How do you cover a protein surface where aromatic and aliphatic side chains lie among charged groups and polar loops? A binder has to shield the greasy parts from water while giving any polar group it buries a new partner. Here the target is a tyrosine-specific protein phosphatase domain-containing protein from Kwoniella, and the binder is a nanobody. Every structure and effect described is a prediction, with no binding measurement behind it.

Target sequence: MAPISPKKLKRVYEILAEREYARIHAGQASHTSPEHAFYSVRNSLKHRTDNRYSNILAYDRTAVSVEGKYLNANVVTDGKGGTWIAAQAPPPRAFDTFFRALYSGSAIGKRSDDVLLVQLTGWEERGMLKANPYISAGVGRTGTFIALSSLRRPGQVTRSSPLGPLPPELDQDVVAQTVDTIRECRGMLVQTIEQLELIYEMYV

Starting nanobody: QVQLVESGGGLVQPGGRLRLSCAASGFTSSLKYVQWYRQSPGTERELVAAILLSKGKTDYGDSVKGRFTISRDNAKTTVYLEMNSLKPEDTATYYCSALFDLQFYWGRGTQVTVSS

The two are predicted to dock like this:
Amino acid sequence: MAPISPKKLKRVYEILAEREYARIHAGQASHTSPEHAFYSVRNSLKHRTDNRYSNILAYDRTAVSVEGKYLNANVVTDGKGGTWIAAQAPPPRAFDTFFRALYSGSAIGKRSDDVLLVQLTGWEERGMLKANPYISAGVGRTGTFIALSSLRRPGQVTRSSPLGPLPPELDQDVVAQTVDTIRECRGMLVQTIEQLELIYEMYV
Amino acid sequence: QVQLVESGGGLVQPGGRLRLSCAASGFTSSLKYVQWYRQSPGTERELVAAILLSKGKTDYGDSVKGRFTISRDNAKTTVYLEMNSLKPEDTATYYCSALFDLQFYWGRGTQVTVSS
């Protein structure tokens, strides 16, 4: 029942962050590789004016797209039946396309009532860092919610990664495994060490 | 407080060279991931070069590959962009960006003008 130690929390955060840096680097690389193909953000870069934040990019592999229109949103899966859509707050011109994709299920091949939209606005600050500059980006608070939702469900997260598995010291760390797995679908999910700490605190 | 400051820009003739620096201050640890971007008036921001400091892995935009080199100092508090064989199309404001705690920080930019 003890809370995660600050030393272990920092160690886990740094391991996860280094892997995220590698995903960002591979996805924006100019050369072709399996890692680049897996983490590519080409469509997101073509639509920079449709991104609320220039550095919060949607992976091509998991991007939500309806009728060929770009959205900064990804289908996030945990490999054990969980499915979410993580998205920035849509600009007004994208409202119709965004909600049509959700209700029709056409963007992910599922009925809309089987998919949880995770767009958090107006979140009250309770023990989380107030200074999340990407509150509308669909990554920090959105990622925290998705991770907690996944952890409440039984089973182990499973997903191949071009980066390989987490180090063996984390084999039994279901929080670290969950965060790294959902980050395969949308970058920057669970942005801060305080958000990671909250997941550990709330996971029973 | 975290700050990134670019320097080394200026006016140079075609075929010339410049060395840009991106210095970080106010960080509690070394730099982890740094990118150089550039932007000309009326265009979108373009990735020029990137370095993943822990592994020393680099990448370059196609338009600058072979002419530009990104590097770091031993302490990993400064990142450099060595720019050779400069062309008029390299004229832009050059920005460095660093990733800390999965948040990007940006410098104010330094102007590079390549003109005869």

Numbering runs sequentially along each chain and follows no antibody scheme. In the starting model, the binder's Lys32 and Tyr33 (CDR1), Leu52 (CDR2), and Leu99 and Leu102 (CDR3) gather around Tyr21 on a target helix. CDR2 also reaches the target's Ala29 to His31 loop, while CDR3 extends to its Asn55, Tyr134 and Gln191. Each variant is compared with the reference, meaning the best design so far.

With glycine in place of the binder's Ser54, in CDR2, computed binding goes down. The serine hydrogen-bonds to the target's Glu18, whereas glycine makes no lasting contact. The binder's Lys32 picks up a salt bridge to Glu18, but its Phe104 loses a backbone hydrogen bond to the target's Tyr134. A small hydroxyl probably suits this carboxylate, and the starting design stays the reference.

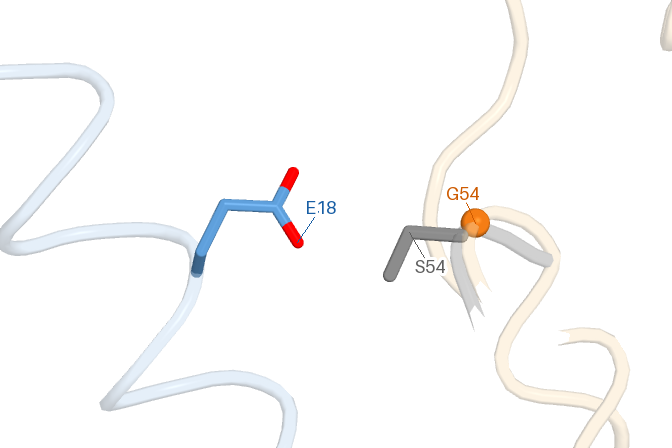
Glycine in place of binder Ser54 near target Glu18, with the old side chain gray, the new residue orange and the target blue. In every panel, a dashed line is a polar contact in that particular model; the text follows the consensus of the predictions, so the two can differ.

Lysine in place of Ser54, together with glutamate in place of Asp59, is predicted to diminish binding. Despite its positive charge, the lysine only grazes the target's Glu18. Asp59, also in CDR2, hydrogen-bonds to the target's Ser30 and His31, but the longer glutamate gives up those bonds and rests against His25 and Ala29. Either substitution could be responsible, and neither is kept.

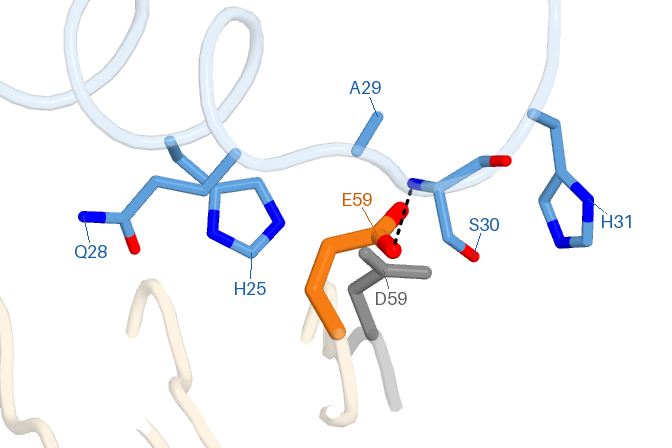
Glutamate in place of binder Asp59, beside target His25, Ala29, Ser30 and His31.

In CDR3, isoleucine in place of Phe100 and tryptophan in place of Phe104 make the modelled interaction stronger. Position 100 goes from no steady contact to a light touch on the target's Tyr21. Phe104 lies against the target's Asn55, and tryptophan keeps that contact, reaches Ile24 and hydrogen-bonds to the Asn55 backbone. The indole offers a broader face and an NH donor, which may explain the gain, although the two substitutions are not separated. Both enter the reference.

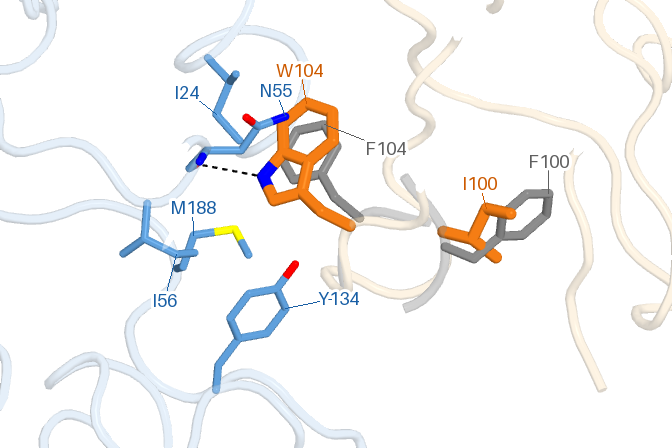
Tryptophan and isoleucine in place of binder Phe104 and Phe100, with target Ile24, Asn55 and Tyr134.

Predicted affinity increases with glycine in place of Lys32 in CDR1. The lysine lies against the target's Tyr21, which glycine hardly reaches, but the backbones of binder residues 101 and 102 now form hydrogen bonds to that tyrosine. Removing a long side chain plausibly lets CDR3 settle around the ring. Gly32 is carried forward.

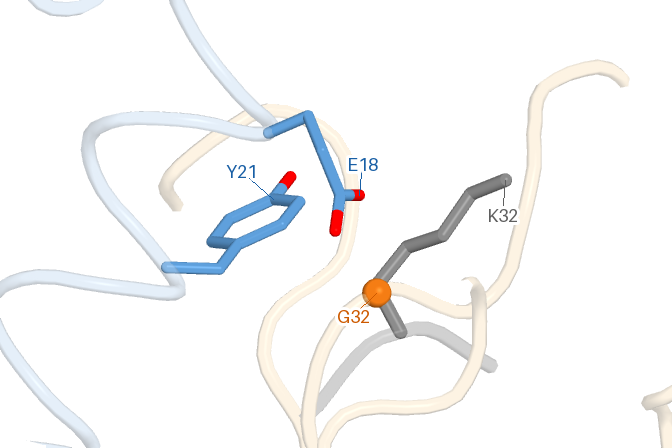
Glycine in place of binder Lys32, near target Glu18 and Tyr21.

Put lysine in place of Leu102 and threonine in place of Trp104, and computed binding goes down sharply. In the reference, Leu102 nestles among the target's Ala17, Glu20, Tyr21, Met188 and Gln191, while Trp104 covers Asn55 and Tyr134. The variant cannot be placed reliably, so its contacts are unknown. Putting a charge in the leucine's niche and removing the indole could both be costly, and the reference stands.

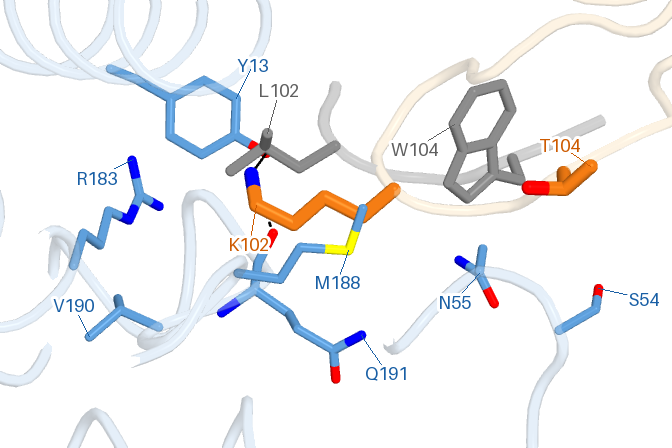
Lysine and threonine in place of binder Leu102 and Trp104, with target Asn55, Met188 and Gln191.

Serine in place of Thr28 in CDR1, with tyrosine in place of Asp101 in CDR3, leaves predicted affinity about the same. Position 28 loses only a glancing contact with the target's Lys10. Tyr101 keeps the backbone hydrogen bonds to the target's Tyr13 and Tyr21, and adds packing and a hydrogen bond with Glu14. The additions bring no evident benefit, so the pair is not adopted.

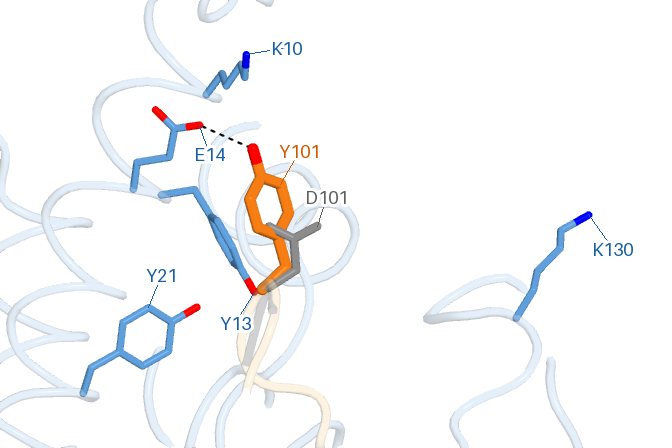
Tyrosine in place of binder Asp101, near target Tyr13, Glu14 and Tyr21.

The modelled interaction gets much weaker with phenylalanine in place of Tyr33 in CDR1. The tyrosine spans the target's Tyr21, Ile24 and His25 and hydrogen-bonds to His25. Phenylalanine still touches Ile24 and His25, but loses both the hydrogen bond and the Tyr21 contact. A ring this large may need its hydroxyl to sit productively here. The reference keeps its tyrosine.

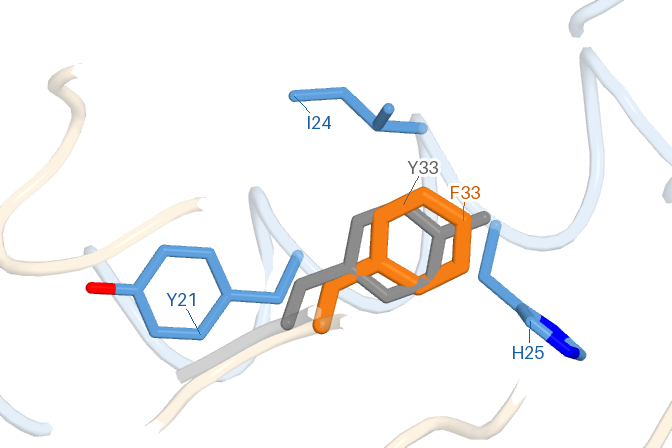
Phenylalanine in place of binder Tyr33, against target Tyr21, Ile24 and His25.

Tyrosine in place of Asp101, now paired with methionine in place of Leu102, has little effect on computed binding. Tyr101 again reaches the target's Glu14. Methionine trades packing against Tyr21 for Tyr13, while keeping the leucine's other neighbours and its backbone hydrogen bonds. The niche seems to accept another flexible hydrophobic side chain of similar size, but the reference is unchanged.

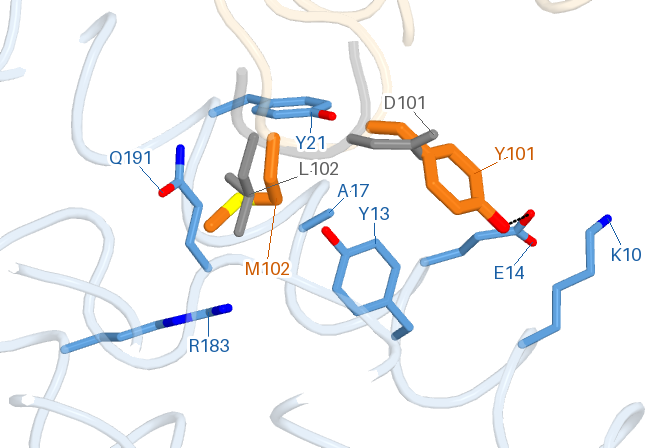
Methionine and tyrosine in place of binder Leu102 and Asp101, with target Tyr13, Glu14, Tyr21 and Gln191.

With alanine in place of Leu99 and leucine in place of Asp101, predicted affinity holds roughly level. Alanine still meets the target's Tyr21, and Leu101 preserves the backbone bonds to Tyr13 and Tyr21 while touching Glu14. Nearby, the binder's Leu102 lets go of the target's Gln191, the binder's Gln103 bonds to it instead, and Trp104 loses its bond to the target's Asn55. These shifts may roughly cancel, and neither substitution is retained.

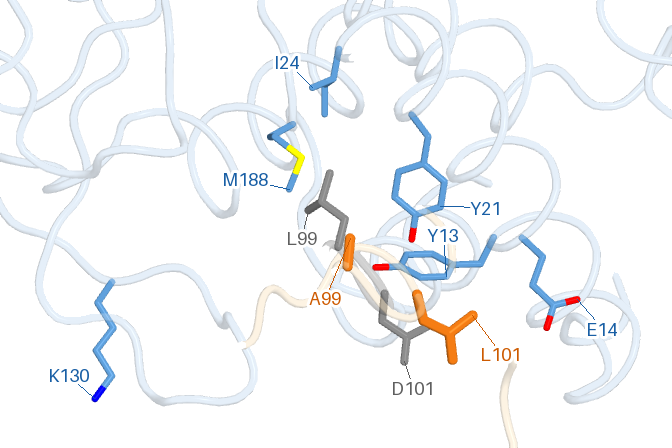
Leucine and alanine in place of binder Asp101 and Leu99, near target Tyr13, Glu14 and Tyr21.

Combining phenylalanine in place of Tyr33 with valine in place of Asp59 is predicted to diminish binding greatly. Phe33 again lacks the Tyr21 contact and the His25 hydrogen bond. Valine leans on the target's Gln28 and Ala29 but cannot reproduce the aspartate's bonds to Ser30. Since Phe33 alone causes a large predicted drop, the valine's share is unclear. Both are discarded.

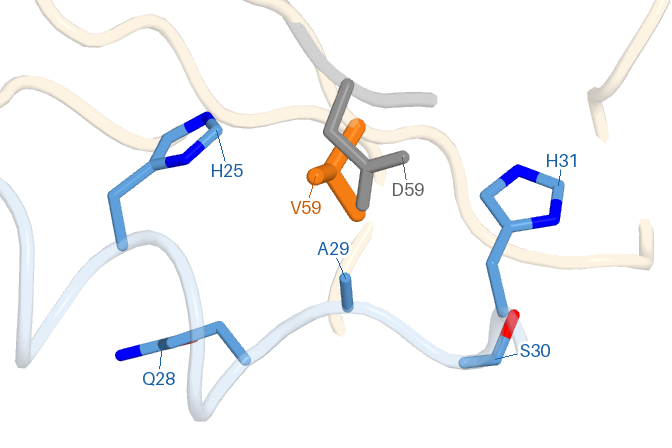
Valine in place of binder Asp59, beside target Gln28, Ala29 and Ser30.

Computed binding goes down steeply with methionine in place of Gly32 and serine in place of Gln35. Methionine restores side-chain packing against the target's Tyr21. Serine seems too short to keep the glutamine's hydrogen bond to the target's Gln28, although the binder's Tyr37 picks one up, and Asp59 loses a bond to the target's Ser30. Renewed bulk at 32 and lost reach at 35 are both plausible causes. The reference stays.

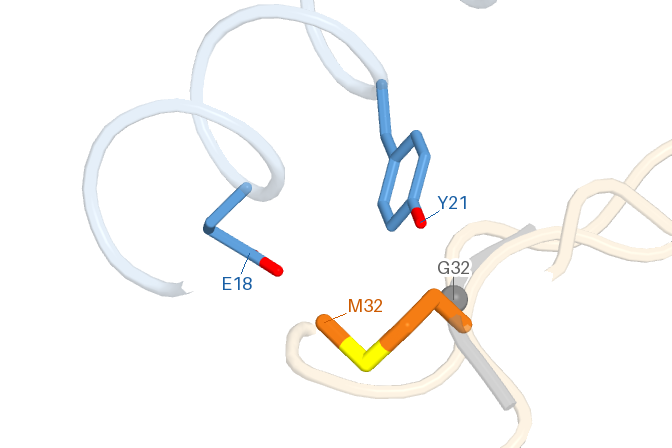
Methionine in place of binder Gly32, near target Glu18 and Tyr21.

Lysine in place of the binder's Ser30 and valine in place of Tyr33, both in CDR1, are predicted to boost binding. Lys30 just brushes the target's Glu18 and Tyr21, where serine had no stable contact. Valine gives up Ile24 and His25 but, unlike phenylalanine, stays against Tyr21. Elsewhere the binder's Lys57, Asp59 and Gln103 gain contacts with the target's His25, His31 and Tyr134 respectively, while Leu102 loses its backbone bond to Tyr21.

So the His25 bond from position 33 is dispensable in this setting, and a compact residue may let the neighbouring loops seat better. The credit belongs to the pair, and both join the reference.

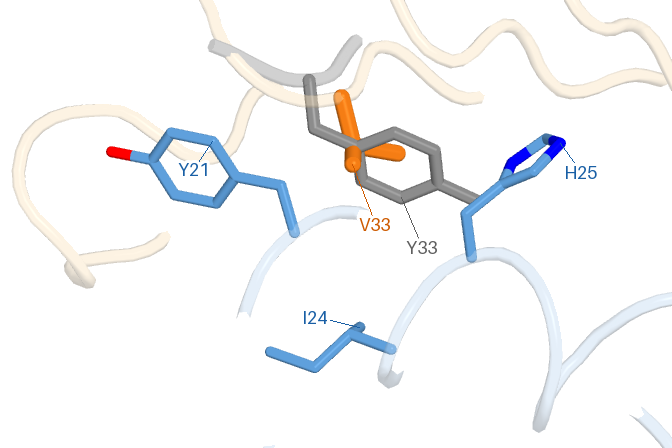
Valine in place of binder Tyr33, with target Tyr21, Ile24 and His25.

With threonine in place of Leu52 and glutamine in place of Leu102, predicted affinity decreases drastically. Leu52 lies along the target's Tyr21, Ala22 and His25, and Leu102 also meets Tyr21, along with Glu20, Met188 and Gln191. No dependable pose emerges for the variant. Making both hydrophobic contacts polar probably undermines the grip on the helix, so the leucines stay.

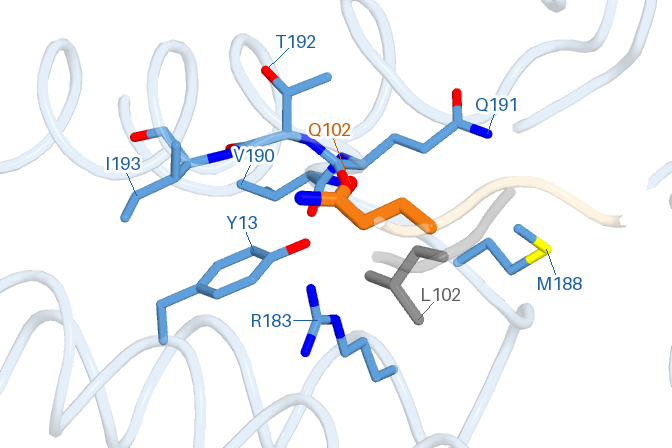
Glutamine in place of binder Leu102, overlaid on the reference pose near target Met188, Val190 and Gln191.

Phenylalanine in place of Leu99 plus alanine in place of Asp101 makes the modelled interaction far weaker. The ring adds the target's Met188 to the leucine's contacts with Tyr21 and Ile24. However, position 101 loses its backbone bond to Tyr13, and the binder's Leu102 loses its Tyr21 packing and its backbone bond to Gln191. Because 101 tolerates other side chains, crowding by Phe99 is a reasonable suspect, though alanine is not cleared. Neither is kept.

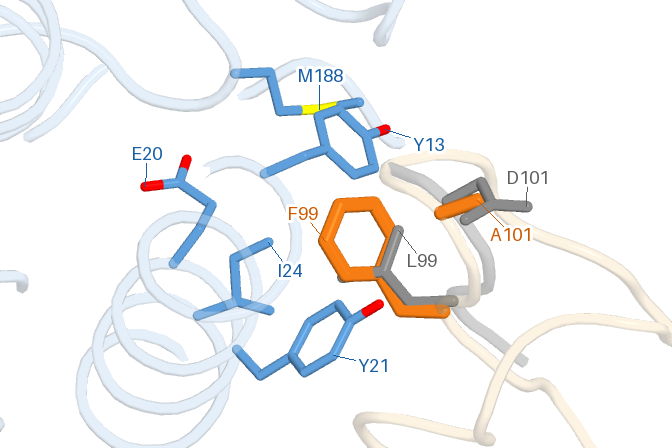
Phenylalanine and alanine in place of binder Leu99 and Asp101, with target Tyr13, Tyr21, Ile24 and Met188.

Arginine in place of Ile100 leaves computed binding essentially unchanged. Both side chains only skim the target's Tyr21, which probably explains why such different chemistry is tolerated. The binder's Asp59 loses a bond to the target's His31 backbone without apparent cost. Isoleucine remains in the reference.

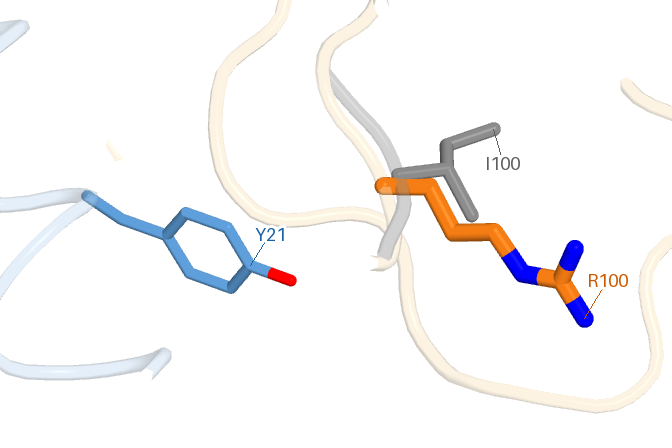
Arginine in place of binder Ile100, near target Tyr21.

Tyrosine in place of Leu52 with alanine in place of Leu102 is predicted to diminish binding severely. The model offers no trustworthy pose in which to trace the leucines' former contacts around the target's Tyr21. Tyrosine may be too bulky against the helix, and alanine too small to fill the space beside Met188, but their effects cannot be separated. The reference holds.

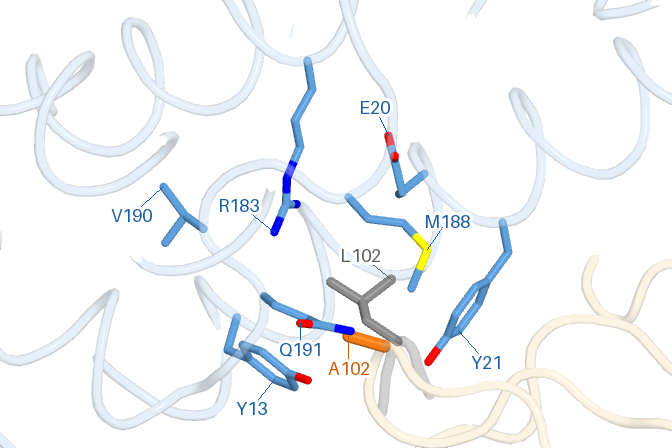
Alanine in place of binder Leu102, overlaid on the reference pose near target Glu20, Tyr21, Met188 and Gln191.

Predicted affinity barely moves with asparagine in place of Asp59. The aspartate hydrogen-bonds to side chains and backbone at the target's Ser30 and His31, whereas the amide turns to His25, bonding to its side chain and backbone and touching Ala29. One polar network appears to replace another, so the negative charge looks optional. Asp59 is retained.

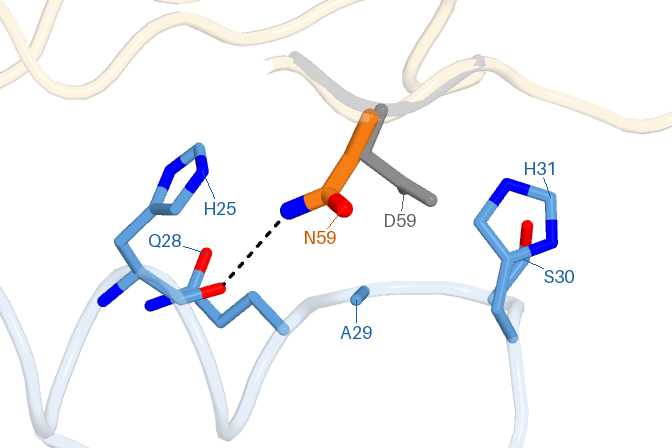
Asparagine in place of binder Asp59, among target His25, Ala29, Ser30 and His31.

The best design overall therefore carries Lys30, Gly32, Val33, Ile100 and Trp104. Its computed binding is far stronger than that of the starting nanobody, and its interface is modelled with confidence.

Final nanobody: QVQLVESGGGLVQPGGRLRLSCAASGFTSKLGVVQWYRQSPGTERELVAAILLSKGKTDYGDSVKGRFTISRDNAKTTVYLEMNSLKPEDTATYYCSALIDLQWYWGRGTQVTVSS

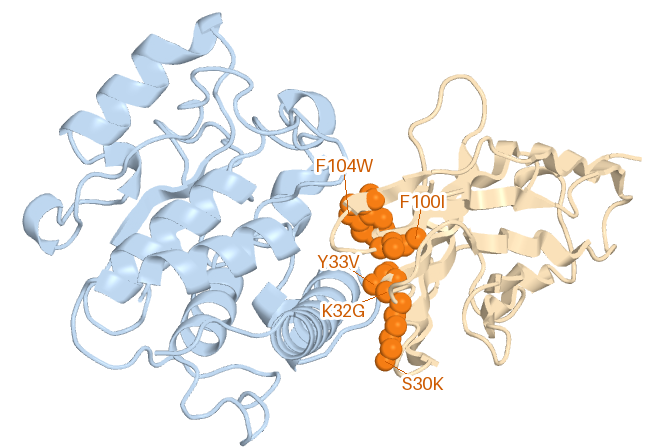
The final complex, with the target pale blue, the binder pale orange and side chains that differ from the start as orange spheres.

For this target, the predictions favor surrounding its Tyr21 with moderately sized aliphatic side chains: Val33, Leu52, Leu99 and leucine or methionine at 102, with glycine at 32 apparently leaving room. Around that core they favor tryptophan at 104 by the target's Asn55 and Tyr134, serine at 54 for Glu18, glutamine at 35 for Gln28, and a short polar residue, aspartate or asparagine, at 59. Position 100 is permissive, and 101 seems to work mainly through its backbone.

The clearest thing to avoid is phenylalanine at 33. Bulk at 32, aromatic rings at 52 or 99, polar replacements for Leu52, and polar or tiny residues at 102 also look unfavorable, though much of that evidence comes from paired substitutions.